The starting design is a 64-residue minibinder that lies against a DUF3231 family protein from Bacillaceae, mainly through its first and third helices. All structures and outcomes here are computed, and no statement about binding rests on an experiment.

The target sequence, possibly one domain of the protein, is: MKGKKQIRLTSAEIAQLWAQYLSDSASQCILLYFLEKVEDEEIKPIIEYAAQLSSRHIQEIAKILTEEKHTLPQGFKVEDDVNLTAPRLYSDTYVLQFIHQMSKIGLTSYAASLSSTVRKDITDYYKSCLVDTMTLFEMSKVHY

The starting binder sequence is: MSRLERLRADFEKEIRTLREAGYDEEDIEPFIEEAARLDSEEDSERLFEVMGRIAYVFVLGARR

The two are predicted to dock like this:
Amino acid sequence: MKGKKQIRLTSAEIAQLWAQYLSDSASQCILLYFLEKVEDEEIKPIIEYAAQLSSRHIQEIAKILTEEKHTLPQGFKVEDDVNLTAPRLYSDTYVLQFIHQMSKIGLTSYAASLSSTVRKDITDYYKSCLVDTMTLFEMSKVHY
Amino acid sequence: MSRLERLRADFEKEIRTLREAGYDEEDIEPFIEEAARLDSEEDSERLFEVMGRIAYVFVLGARR
Repeated sequence: MKGKKQIRLTSAEIAQLWAQYLSDSASQCILLYFLEKVEDEEIKPIIEYAAQLSSRHIQEIAKILTEEKHTLPQGFKVEDDVNLTAPRLYSDTYVLQFIHQMSKIGLTSYAASLSSTVRKDITDYYKSCLVDTMTLFEMSKVHY
Repeated sequence: MSRLERLRADFEKEIRTLREAGYDEEDIEPFIEEAARLDSEEDSERLFEVMGRIAYVFVLGARR
């Protein structure tokens, strides 16, 4: 918001943003591997959506920390840290279940991070993460 | 076949795939040891998680 003076990030807010950045960057790498190996055309767009979420979250955290003059953690980088030549270890249905599990973990993780926020823009960030993650949860849910 | 039995079969295929690709037994053994302790149906979710952690070791490249 232009013209409003923001309070400084609390130590808890910085720590949670760092933890989420590390988690999102590792997830992005694993999702790229899944995308490289996927054969099912119905599962592929779910992997693509999950990878897009990780990418957007990484960018938003980087923007927040950079604007506040805080160091980004090293994290994981898709160009350096994913072995796309690794063999295909998982079926497409296992991958779908894995992504669903990621969304379940993400719901609890983002809620915990939200509960420690003080600054409105950080509160709003984690609220948007929860909405995104609820969408992924529904997309990846395996029906009977 | 129970969920545990299906996951166990998939886990053994995962391990075989890693061995055939030439990954070191030293890196594989801890997963085998952990999975060996997961022998009841209430452990199925934990076995699923062990299987997924393999990607974080062999795909998320801590090794050059």

On the binder's first helix, E14, T17, L18 and A21 cover a target loop containing P87, L89 and Y90, helped by Y23 from the following binder loop. On its third helix, F48, M51, A55 and Y56 meet a largely aromatic target surface that includes Y90, Y94 and F98. Further along, V59 touches the target's Y33, and L60 sits against the target's C29, I30 and F76. Each round makes a pair of replacements in the baseline, the best design so far.

The first round tries E45→G + L60→F, and the design comes out behind in the prediction. E45 only grazes the target's Q101, and glycine holds no contact. F60 keeps the target's C29 and I30 but trades F76 for V82, while the binder's Y56 leaves the target's F98. The rigid ring may fit poorly, or glycine may loosen the helix.

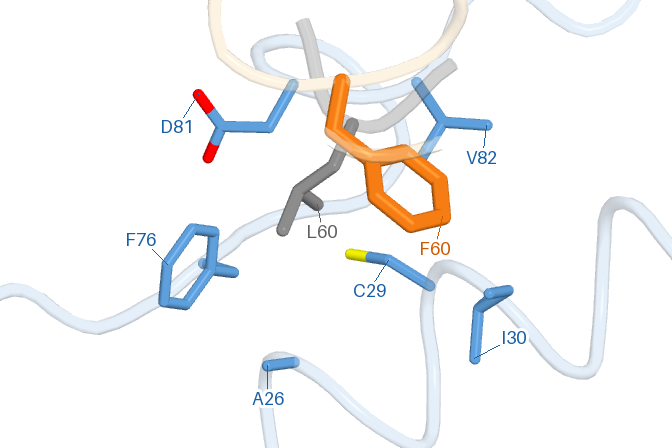
L60→F near the target's C29, I30, F76 and V82, with the old side chain gray, the new one orange and target residues blue. These views use one predicted model apiece and draw its polar contacts as dashes; the discussion ignores those that don't recur across predictions.

With E49→F + L60→M, predicted affinity rises. F49 rests against the target's Q101, which glutamate hardly reached, and M60 adds the target's A26 to leucine's contacts. The binder's F48 also gains Q101, and V59 gains the target's A86. Flexible methionine plausibly fills this nonpolar patch more fully, though the credit may be shared. Both replacements enter the baseline.

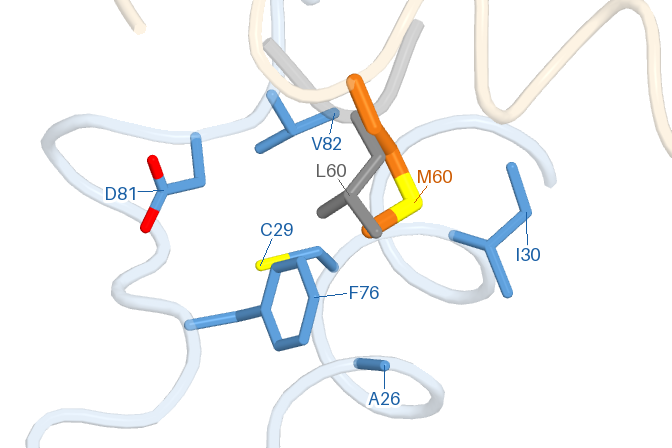
L60→M among the target's A26, C29, I30 and F76.

L18→I + F48→A ranks far worse. I18 still meets the target's L89, but A48 just brushes Y94, where phenylalanine spanned the target's Y94, Q97, F98 and Q101. The binder's E14, F49 and V59 lose contacts too, although V59 picks up the target's I30. Removing the large ring is the likelier cause.

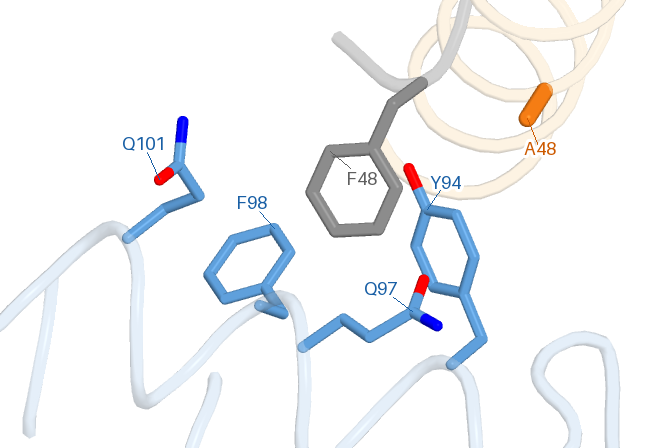
F48→A facing the target's Y94, Q97, F98 and Q101.

For Y23→F + F48→R, the predicted effect is strongly negative. F23 lets go of the target's P87. R48 lies against the target's Y94 and hydrogen-bonds to Q97, but gives up F98 and Q101, and the binder's F49 and M51 lose their packing. A long, charged side chain seems a poor substitute for a ring among these aromatics. The baseline stays.

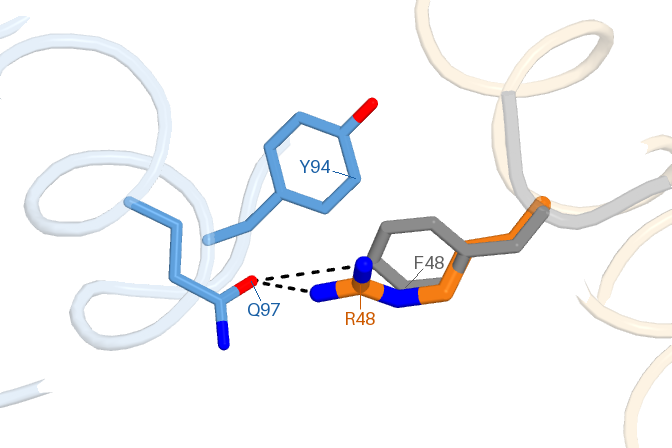
F48→R near the target's Y94 and Q97, with the old binder superimposed on the new pose.

After F48→I + M51→Y, the modelled interaction gets much weaker. The binder cannot be placed with confidence, so the new contacts are unknown. Both original side chains lay against the target's Y94, and swapping a flat ring for a branched chain while enlarging its neighbour may spoil that fit.

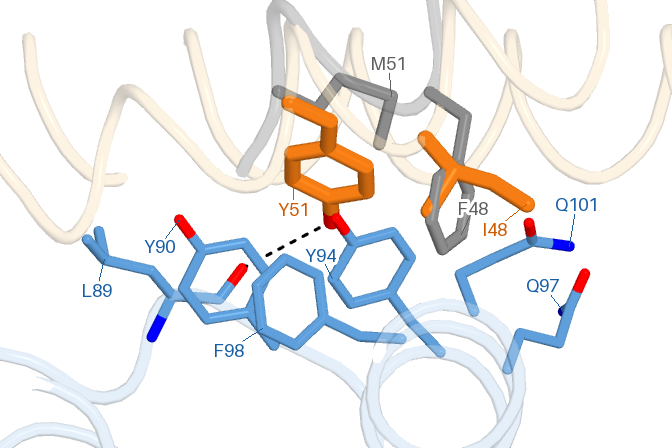
F48→I + M51→Y with the target's Y90, Y94, Q97 and F98.

Y56→L + G61→I falls behind the baseline in the prediction. The shorter L56 does not reach the target's F98, which tyrosine did. In the binder's terminal loop, G61 made a backbone hydrogen bond with the target's D81, a residue I61 only skims. Lost ring packing and a less pliable loop could both contribute.

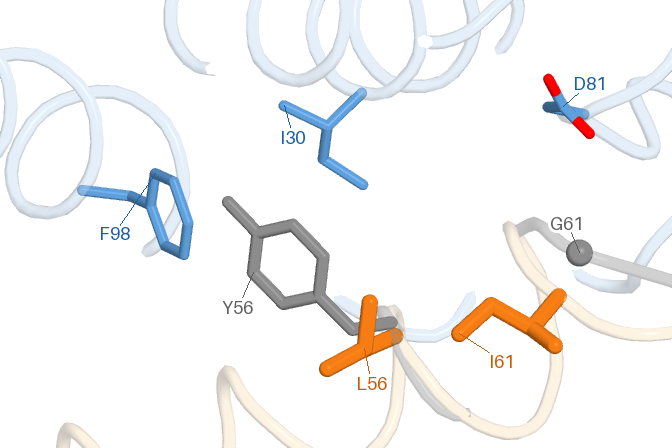
Y56→L + G61→I with the target's I30, D81 and F98.

Next comes T17→Q + I54→M, and predicted affinity falls sharply. Q17 keeps the target's P87 but loses L89, perhaps for want of threonine's methyl group. M54 gives up isoleucine's faint contact with the target's L89 and Y90. The binder's E14 also loses its hydrogen bond to Y90, and V59 leaves the target's A86, suggesting a wider shift along the target loop.

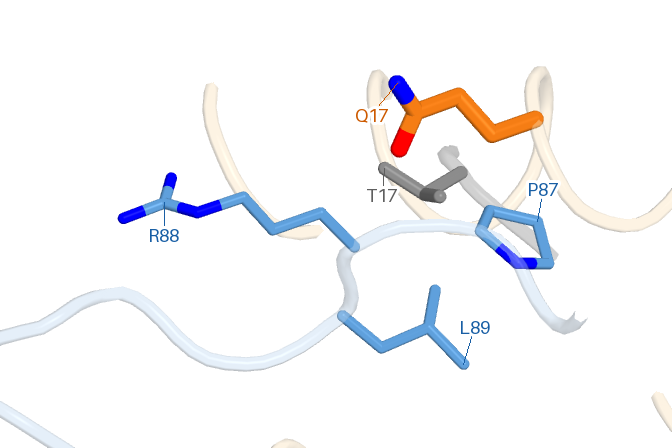
T17→Q beside the target's P87, R88 and L89.

The pair L18→K + I54→L ranks far below the baseline. No reliable pose emerges, so any explanation is tentative. L18 made a leucine-to-leucine contact with the target's L89, and a charged lysine would be costly to bury there. Position 54 lies near the same target residue and may share the blame.

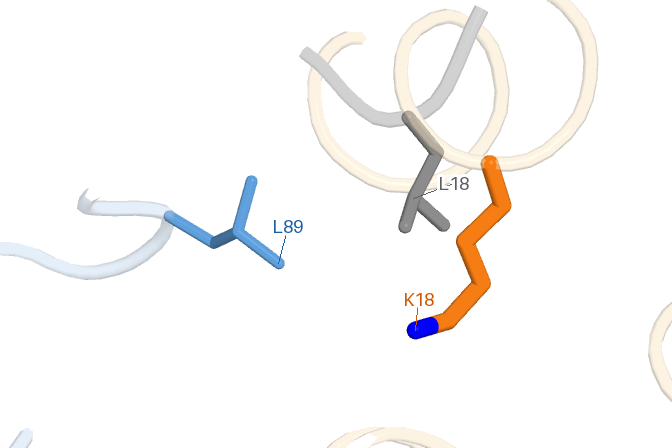
L18→K next to the target's L89.

With A21→V + E45→K, the predicted effect is negative. V21 sits on the target's P87 as alanine did, and K45 stays at the fringe of the target's Q101 as glutamate did. The contacts do not explain the loss, and neither replacement is kept.

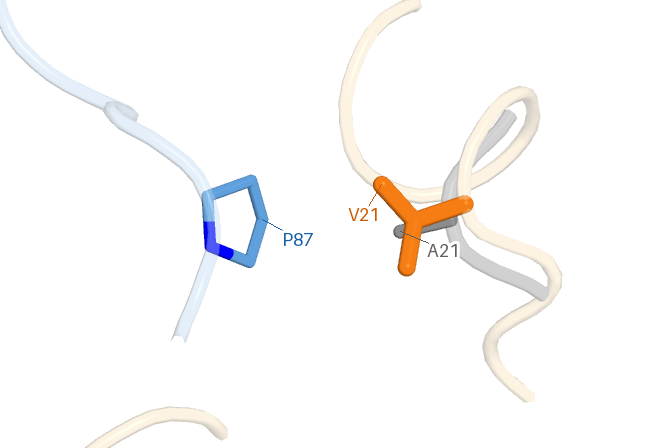
A21→V next to the target's P87.

A55→L + G61→P comes out about level in the prediction. L55 retains alanine's contact with the target's Y90 and extends to I30, Y33, F34 and F98, so this hydrophobic site has room. Proline, which has no backbone NH, loses the hydrogen bond with the target's D81. Elsewhere the binder's L7 and D10 gain contacts while A21 and Y56 lose theirs. Gains and losses may cancel, and the baseline is unchanged.

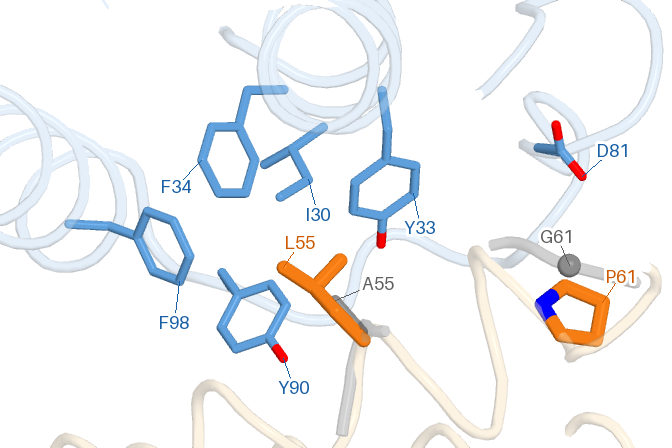
A55→L + G61→P with the target's I30, Y33, F34, D81, Y90 and F98.

Under L18→V + M60→R, the modelled interaction gets far weaker. The shorter V18 scarcely reaches the target's L89. R60 abandons the target's A26, C29, I30 and F76 and hovers by the loop from D80 to N83, as might be expected of a charge at a nonpolar patch. Other contacts rearrange, bringing the binder's K13 close to the target's R88, another positive charge.

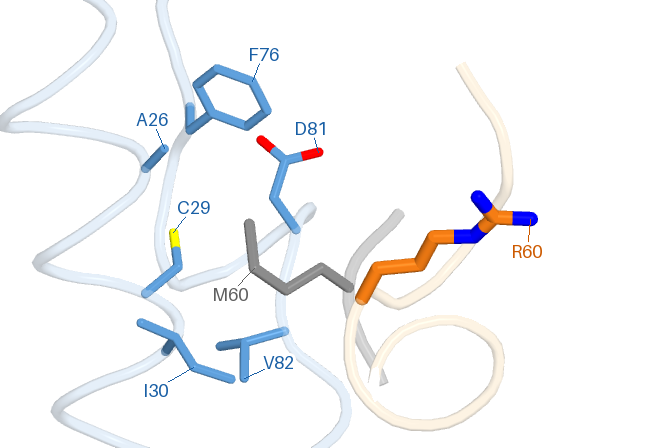
M60→R near the target's A26, C29, I30, F76, D81 and V82.

M51→Q + G61→K ranks worse. Q51 keeps both the packing on the target's Y94 and the backbone hydrogen bond to Y90, while K61 loses glycine's bond with the target's D81. A polar amide may suit the tyrosines less well than methionine does, but the two effects cannot be separated.

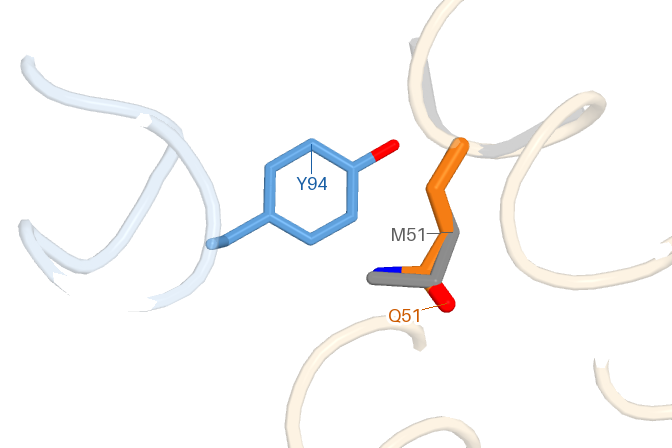
M51→Q against the target's Y94.

Predicted affinity under M51→L + M60→L falls. Each leucine touches the same target residues as the methionine it replaces. The listed losses lie elsewhere, in the binder's E14 hydrogen bond to the target's Y90 and V59's contact with the target's A86. That contact first appeared in the round that introduced M60, hinting that side-chain shape here affects how the helix settles.

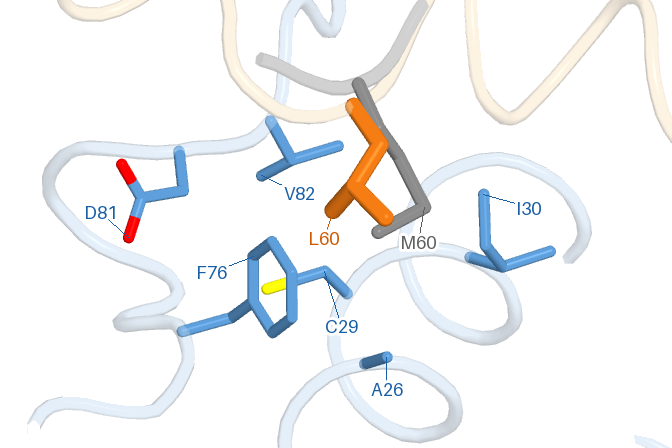
M60→L among the target's A26, C29, I30 and F76.

A55→K + R64→Y comes out far behind in the prediction. The model finds no dependable placement for the binder. R64 had no lasting target contact, so suspicion falls on K55, which would bring a charge into the hydrophobic site beside the target's Y90 that accommodated leucine.

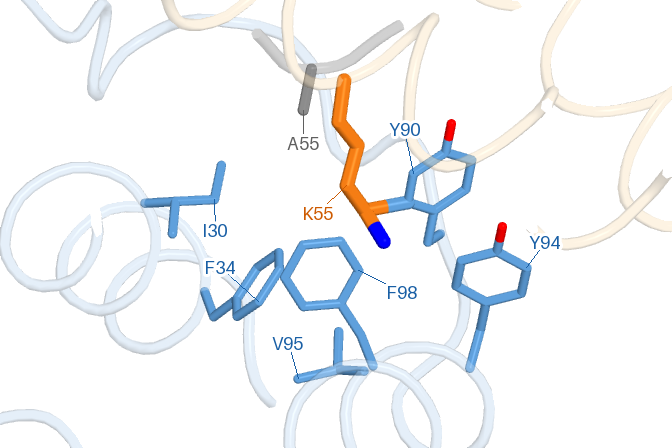
A55→K with the target's I30, F34, Y90, Y94, V95 and F98.

With Y23→V + V59→I, the modelled interaction gets weaker. V23 no longer touches the target's P87, and the binder's A21 loses it too. I59 keeps the target's Y33 and the backbone hydrogen bond with N83, but exchanges A86 for L89. Poorer coverage of the target's proline may explain the decline.

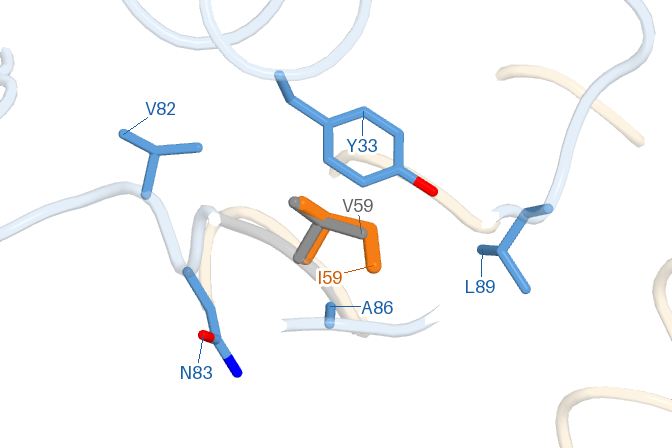
V59→I near the target's Y33, N83, A86 and L89.

R3→Y + A62→G leaves predicted affinity about where it was. Y3, near the start of the binder's first helix, hydrogen-bonds to the target's Q97 just as arginine did, and position 62 stays clear of the target either way. The interface is much the same, and the baseline is retained.

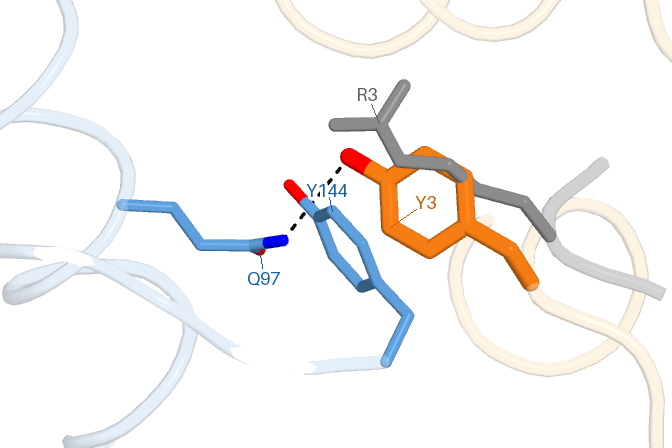
R3→Y near the target's Q97 and Y144.

For Y23→F + F48→D, predicted affinity drops steeply. The pose is too uncertain to read contacts from. Aspartate would put a small, charged group where a ring lay against the target's Y94 and F98, a probable mismatch. As in its earlier appearance, Y23→F comes with a change at 48, so its own cost is unknown.

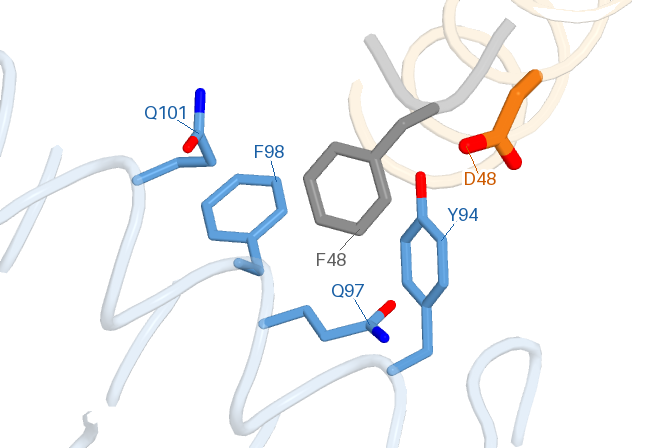
F48→D with the target's Y94, Q97, F98 and Q101.

R3→F + I54→V ranks about the same as the baseline. F3 cannot form the side-chain hydrogen bond to the target's Q97, which suggests that this bond matters little. V54 preserves isoleucine's light touch on the target's L89 and Y90, and both residues branch at the β-carbon. Neither replacement is carried forward.

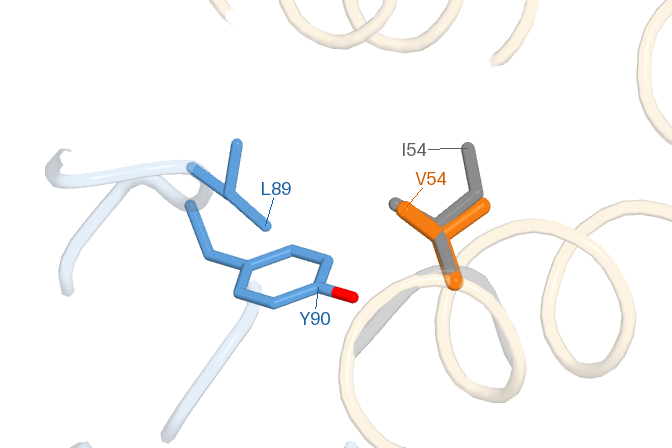
I54→V beside the target's L89 and Y90.

E14→V + M51→I comes out ahead in the prediction. V14 gives up glutamate's hydrogen bond to the target's Y90 but still packs against L89 and Y90. I51 keeps the target's Y94 and its backbone bond to Y90, and now packs against Y90 too. Flanking this tyrosine with compact nonpolar groups may be worth more than the lost bond, though neither replacement is tested alone. Both join the baseline.

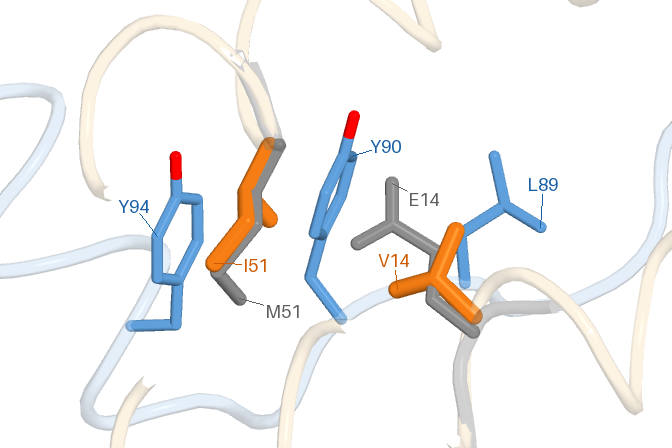
E14→V + M51→I around the target's L89, Y90 and Y94.

The best design overall carries E14→V + E49→F + M51→I + L60→M. It ranks far better than the start, and its interface is predicted with confidence.

Its sequence is: MSRLERLRADFEKVIRTLREAGYDEEDIEPFIEEAARLDSEEDSERLFFVIGRIAYVFVMGARR

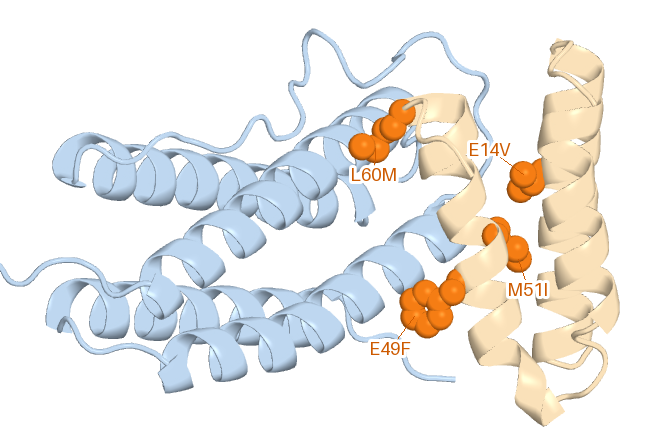
The final complex, with the target pale blue, the binder pale orange and the side chains that differ from the start as orange spheres.

Against this target, the predictions favor closely fitted nonpolar side chains, with the caveat that every replacement comes paired with another. The binder's F48 appears central, spanning the target's Y94, Q97, F98 and Q101, and every design without it ranks far worse. Beside it, the favored design has F49 on the target's Q101 and Y56 on F98. Methionine is preferred at 60, against the target's A26, C29, I30, F76 and V82, over leucine, phenylalanine and especially arginine.

Around the target's L89 and Y90, the predictions favor V14, L18 and I51. Hydrophobicity alone does not seem enough, since designs with leucine at 51, or isoleucine or valine at 18, fall behind. Position 54 appears to suit isoleucine or valine, and 55 alanine or possibly leucine. The binder's T17, A21 and Y23 are best left covering the target's P87, with V59 and G61 preserving backbone hydrogen bonds to the target's N83 and D81. Positions 3 and 62 look tolerant. The main things to avoid are removing the ring at 48 and placing a charge at 18, 48, 55 or 60.